The binder covers a mostly helical surface, with adjoining loops and a little strand, on the antibiotic biosynthesis monooxygenase from Protofrankia.

The target's sequence is: MTIRVMLYTEAPKGGEKEFEEAYRQVAVQMRGVDGHIADELLREPGSNRYLLLAEWEDERRFTAWVSDPAHTARTGPLVPYLERTFQRAVYEVAVRPADQRG

The starting design, a 92-residue minibinder, is: PRDLTDEEREEAIDKWFERAEEFMREFRREFFRRHHHHGRRVRRMFRRKAAAYLRYFRRNFLEAQGVENFSEELKEKFERKYKELEEKYVEN

The two are predicted to dock like this:
Amino acid sequence: MTIRVMLYTEAPKGGEKEFEEAYRQVAVQMRGVDGHIADELLREPGSNRYLLLAEWEDERRFTAWVSDPAHTARTGPLVPYLERTFQRAVYEVAVRPADQRG
Amino acid sequence: PRDLTDEEREEAIDKWFERAEEFMREFRREFFRRHHHHGRRVRRMFRRKAAAYLRYFRRNFLEAQGVENFSEELKEKFERKYKELEEKYVEN
């Protein structure tokens, strides 16, 4: 069952571009990670608050990846930002409606 | 997630420490290879980064395992080994 992982964090005020660049470096490093499908970084308009939204094939593979220091070392550029503030939530996709555009 | 036996949980803890130590050794080696002078300021910078990594790794692991599922014996083992890692990489 595919899952969505929500990671909420704040960039230092005035350091938003550096935070976004750190994210870009990590995104490149995520290529080929077993079970990882995609991610993107969302920003609340006009703020330093961000949501890293990730898509994984299942919870087992996300859990294995996130638990292993060697695998999460790929997130090294983000660690200074994440250890300051972050909240994580994991959701299963319960419903995926059909495309509803007219 | 999944139900694990106490033996499986202990194995996960042991593997986590093994891999955390592997990372910390390599990080330490690379960090000091890049710096020409190893004075107090450089060593303090290393300790801050090491602490950040360990806190991040610890939080990820405990959230994924569900620390409420650990026996008291396993909690004590984890805390003892974690303190040893901190003493080696953060407090020196």

The binder's first helix lies against target P69 and its neighbours, while its second reaches across V66, V79, E83, F86 and R88. Nothing here is measured: structures and outcomes alike are computed, and are presumably fair guesses. Each trial mutates the best design so far, called the reference, and is compared with it.

What does N60Y do in the binder's second helix, where asparagine touches target V66 and hydrogen-bonds to R88?

The modelled interface deteriorates sharply. Tyrosine touches both residues but lacks the hydrogen bond, and binder Y56 and R59 lose contacts with target F86. Despite gains elsewhere, the bulky ring probably shifts the helix unfavorably.

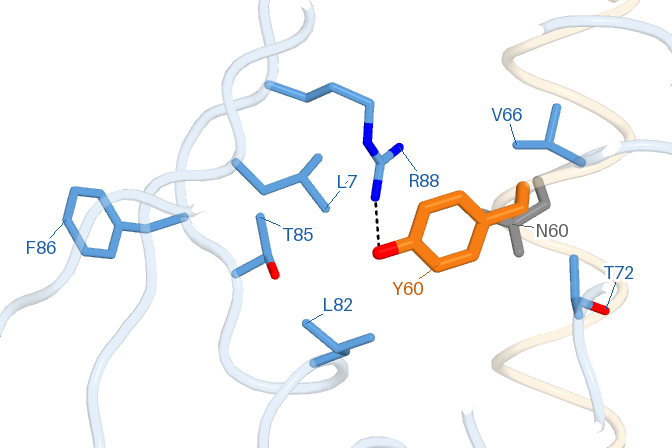
N60Y near target V66, F86 and R88, with the old side chain gray, the new one orange and target residues blue. The close-ups each come from a single predicted structure, whose polar contacts are dashed; the text counts only contacts that most of the models share.

Can Y53P replace a second-helix tyrosine that rests on target G76 and V79?

It ranks far worse. Proline only grazes V79, so the likely cost is lost packing, perhaps compounded by proline's tendency to disrupt helices.

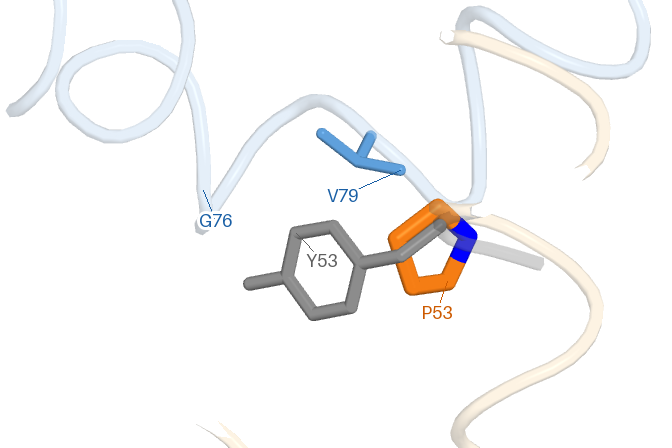
Y53P beside target G76 and V79.

How does the neighbouring mutation A52P fare, at an alanine touching target E83?

It is predicted to be tolerated, ranking about level, and the starting design remains the reference. Proline keeps the E83 contact, and alanine presumably has little packing to lose.

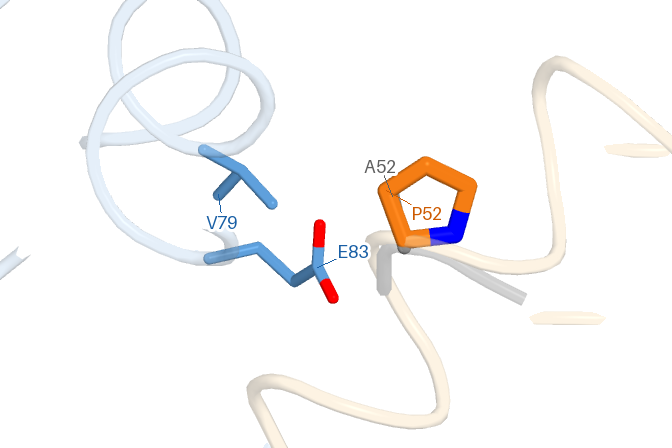
A52P with target V79 and E83.

What happens when F57M exchanges a second-helix ring lying against target P69 for a flexible chain?

The modelled interface improves, and F57M is carried forward. Methionine retains P69 and adds target T72, while binder Y56 trades its L82 contact for packing against H71 and T72 and a hydrogen bond to H71. The pliable side chain may let its neighbour settle more closely.

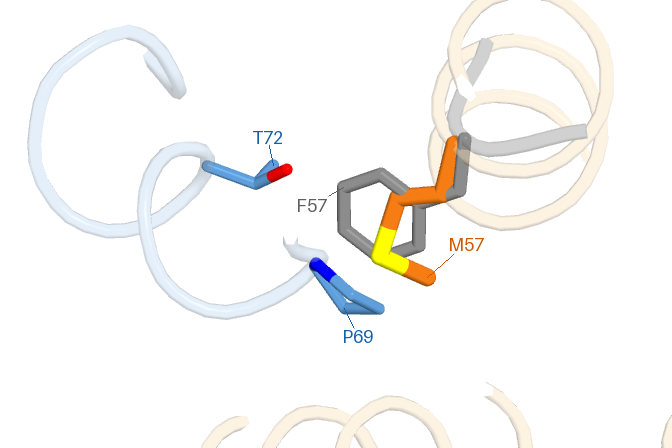
F57M next to target P69 and T72.

What comes of pairing W16F with R59L? The first-helix tryptophan touches target P69 and hydrogen-bonds to the S67 backbone; the second-helix arginine lies against F86 and bonds to its backbone.

The predicted effect is positive, and both mutations enter the reference. Both backbone bonds disappear, as does binder Y56's bond to H71, but phenylalanine keeps P69 and leucine meets E83 and F86. Y56 also gains target L82 and E83. Better packing may outweigh the lost bonds, though neither mutation can be credited alone.

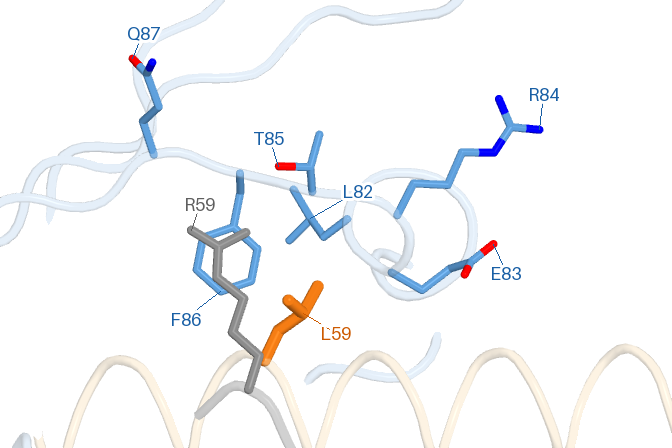
R59L near target E83, T85 and F86.

And if F16W restores tryptophan against target P69, while Y53D replaces the tyrosine now touching T72 and V79?

The pair ranks worse. Tryptophan regains the S67 backbone bond, but aspartate reaches only T72, and binder Q65 loses its own bond to S67. Uncovering hydrophobic V79 is a plausible cause, as with Y53P, although the two mutations are not separated.

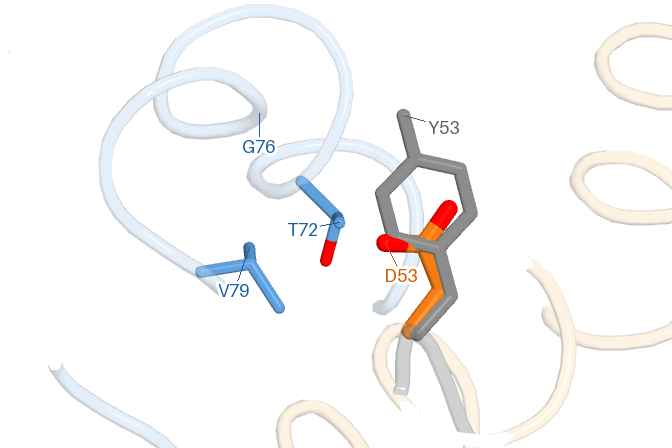
Y53D with target T72, G76 and V79.

How do F23Y and Y53E behave together, where the first-helix phenylalanine meets target T72 and A73, and the tyrosine meets T72 and V79?

They are predicted to be damaging. The new tyrosine keeps its packing and adds a hydrogen bond to T72, but glutamate hardly reaches T72 or V79. Losing the ring at position 53 may again be responsible; the effect of F23Y alone is unknown.

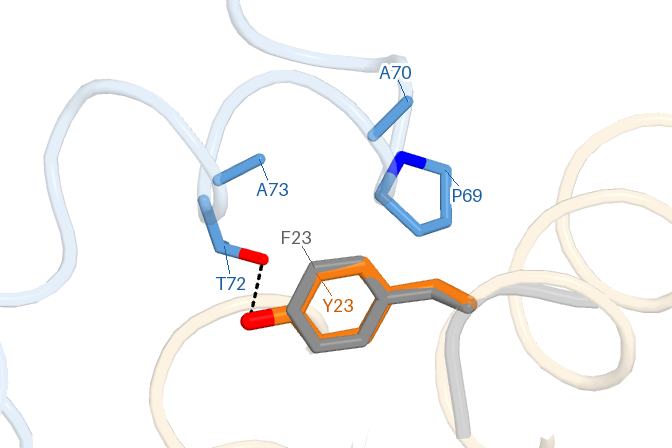
F23Y near target P69, T72 and A73.

What follows when A52F places a ring where alanine touches only target E83?

The predicted effect is strongly negative. Phenylalanine reaches V79, P80 and E83, yet binder Y56 loses contact with H71 and E83. The rigid ring seems to gain its contacts at that neighbour's expense.

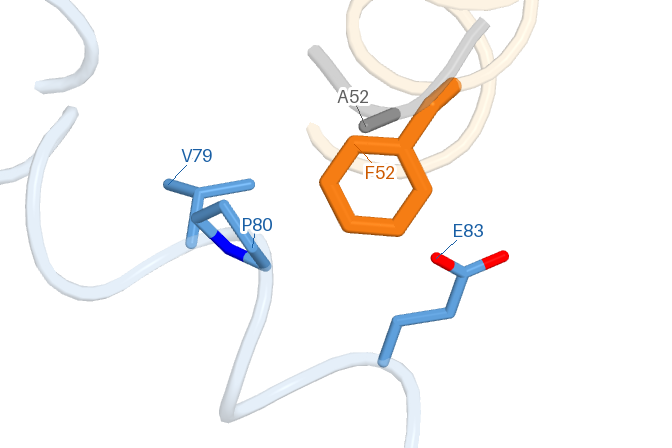
A52F beside target V79, P80 and E83.

What about A20R, at a first-helix alanine sitting against target P69?

This ranks far below the reference. The binder cannot be placed reliably, so its new contacts are unknown. A long, charged side chain probably does not fit where the helix approaches P69 so closely.

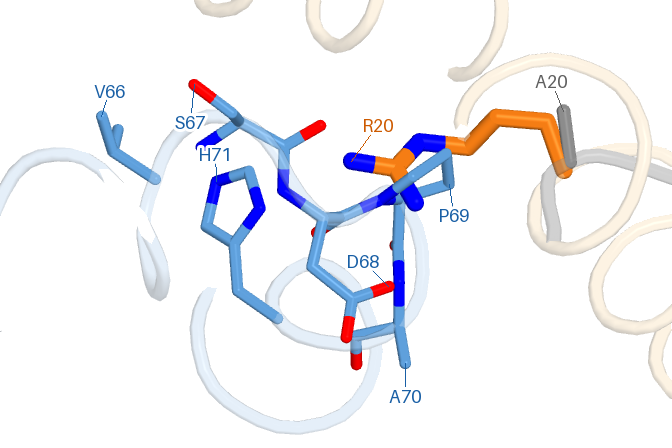
A20R laid onto the earlier design's pose, near target D68, P69 and A70.

How does A52M change matters at the alanine next to target E83?

It is predicted to be advantageous and joins the reference. Methionine touches V79, P80 and E83, just as phenylalanine does, but here binder Y56 gains hydrogen bonds to H71 and T75 and contact with T72. A flexible chain can apparently fill this space while leaving Y56 well seated.

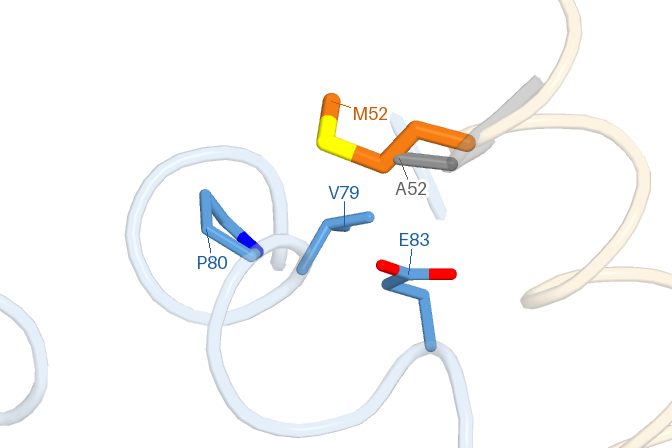
A52M beside target V79, P80 and E83.

What results from R19V with L59Q? The first-helix arginine forms a salt bridge with target D68 and touches P69; the leucine rests on T85 and F86.

The modelled interface deteriorates greatly. Valine contacts P69 and A70 but cannot pair with D68, and glutamine finds no lasting partner. Losing the charge pair, the hydrophobic contact or both could account for this.

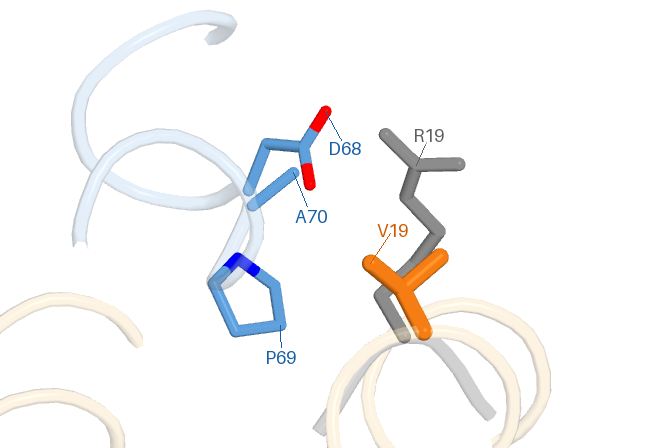
R19V with target D68, P69 and A70.

Does F61S matter, at a second-helix phenylalanine lying against target S67?

It is predicted to be highly damaging. Serine makes no consistent contact, binder Q65 loses its bond to S67, and binder M57 and L59 slip off T72 and T85, respectively. The ring may brace this part of the interface.

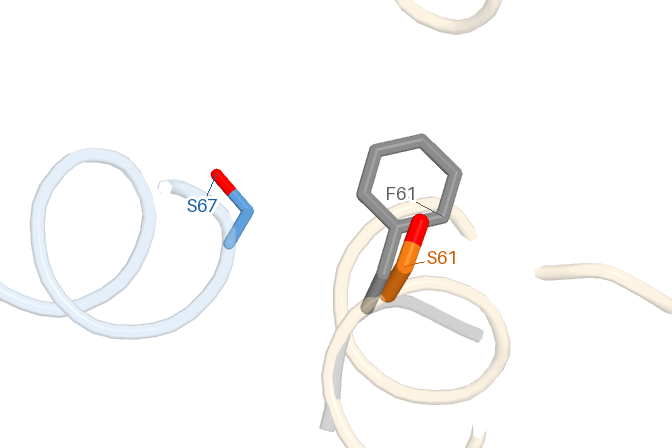
F61S next to target S67.

What is the effect of F16L, swapping the ring on target P69 for a smaller hydrophobic group?

The design ranks much worse. Leucine still touches P69, so the local contact does not explain the drop. Binder Y56, however, loses its hydrogen bonds to H71 and T75, suggesting that the ring helps position the binder as a whole.

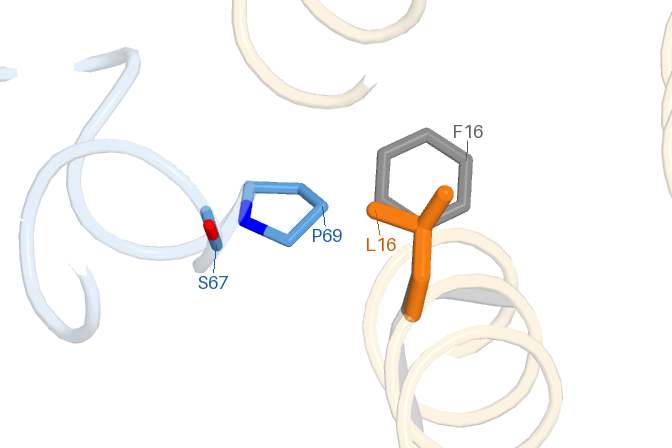
F16L near target S67 and P69.

How does R19F fare, replacing the arginine that pairs with target D68 and leans on P69?

Its predicted effect is large and negative. Phenylalanine preserves the P69 contact without the salt bridge, and binder Y56, M57 and L59 also lose contacts. This single mutation suggests that the charge pair matters.

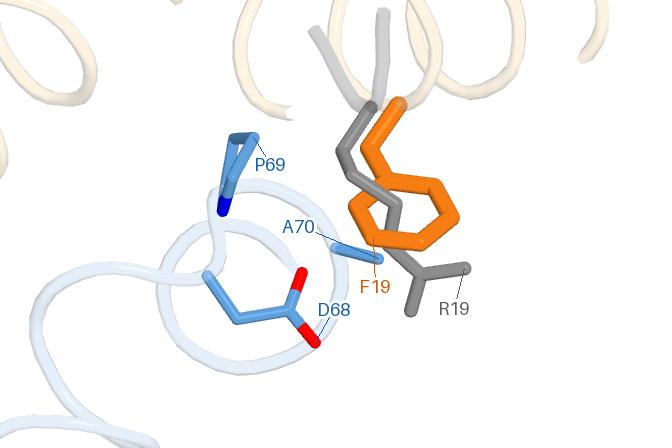
R19F with target D68, P69 and A70.

What if F16M, at the ring on target P69, accompanies R55I, at a second-helix arginine that pairs with target E83 but lies near positively charged R84?

The combination ranks far worse and yields no trustworthy bound arrangement. Removing both an aromatic ring and a salt bridge may outweigh any relief of repulsion, but there are no contacts to confirm this.

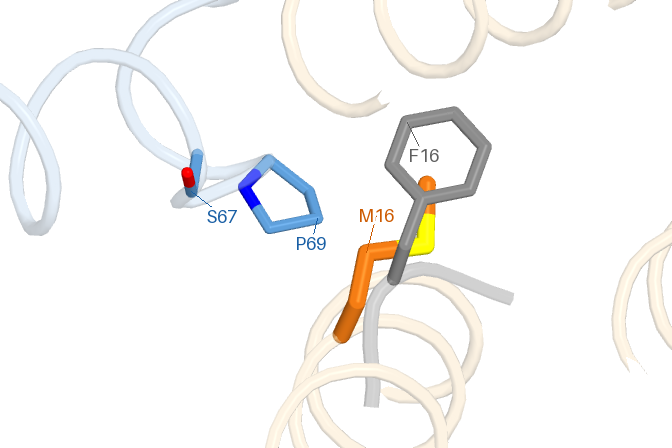
F16M near target S67 and P69.

Can R19K and R55Y stand in for the arginines that form salt bridges with target D68 and E83?

The modelled interface deteriorates markedly. Lysine touches D68 and P69 and tyrosine touches E83, but neither makes a salt bridge, and binder Y56 loses its bonds to H71 and T75. Positive charge at position 19 may be insufficient without arginine's geometry, though R55Y could also be responsible.

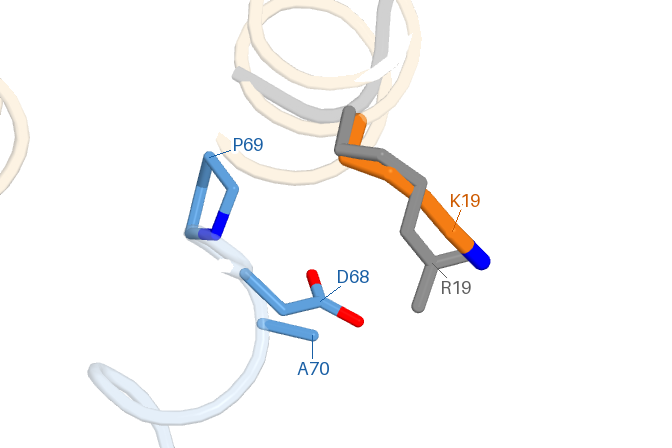
R19K with target D68, P69 and A70.

What does Q65H do to a second-helix glutamine that hydrogen-bonds to target S67?

It ranks worse. Histidine merely brushes S67, and binder L59 loses contact with T85. The stiffer ring probably cannot reproduce glutamine's bonding geometry.

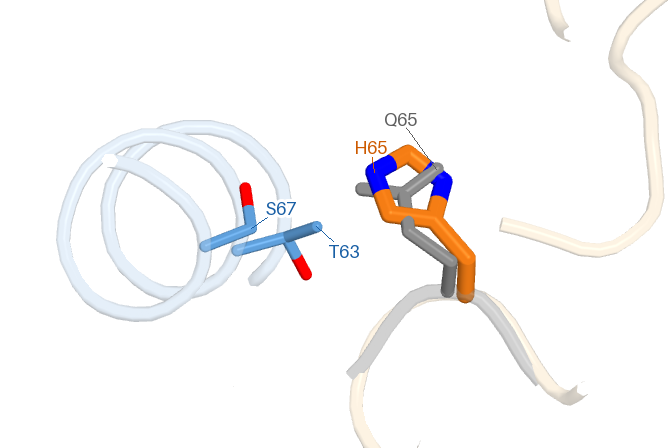
Q65H beside target T63 and S67.

The best design overall carries W16F, A52M, F57M and R59L. It ranks far better than the start, and its interface is predicted with confidence.

Its sequence is: PRDLTDEEREEAIDKFFERAEEFMREFRREFFRRHHHHGRRVRRMFRRKAAMYLRYMRLNFLEAQGVENFSEELKEKFERKYKELEEKYVEN

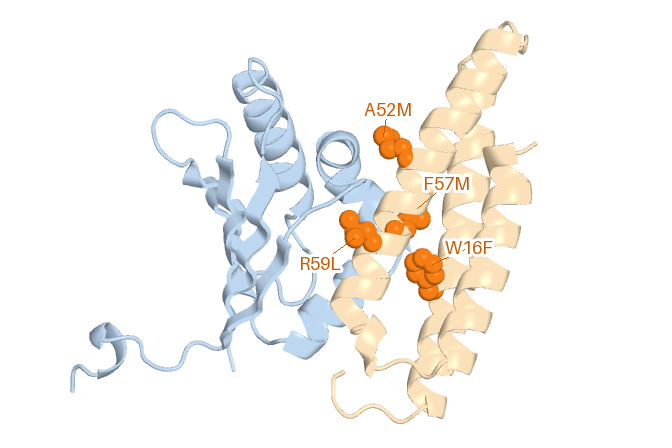
The final complex, with the target pale blue, the binder pale orange and side chains that differ from the start as orange spheres.

What, then, does this target want from a binder?

The predictions favor hydrophobic cover over target P69, T72 and V79: an aromatic ring at binder position 16, a small residue at 20, tyrosine at 53, and flexible methionines at 52 and 57. Binder Y56 appears central, bonding to target H71 and T75 and often losing contacts in poorer variants. Leucine at 59, favored together with F16, covers target F86.

Around this core, they favor binder R19 paired with target D68, N60 bonded to R88, F61 and Q65 against S67, and, less certainly, R55 paired with E83. They argue against bulk at 20 or 60, a rigid ring at 52, proline and probably acidic residues at 53, and shrinking the phenylalanines at 16 or 61.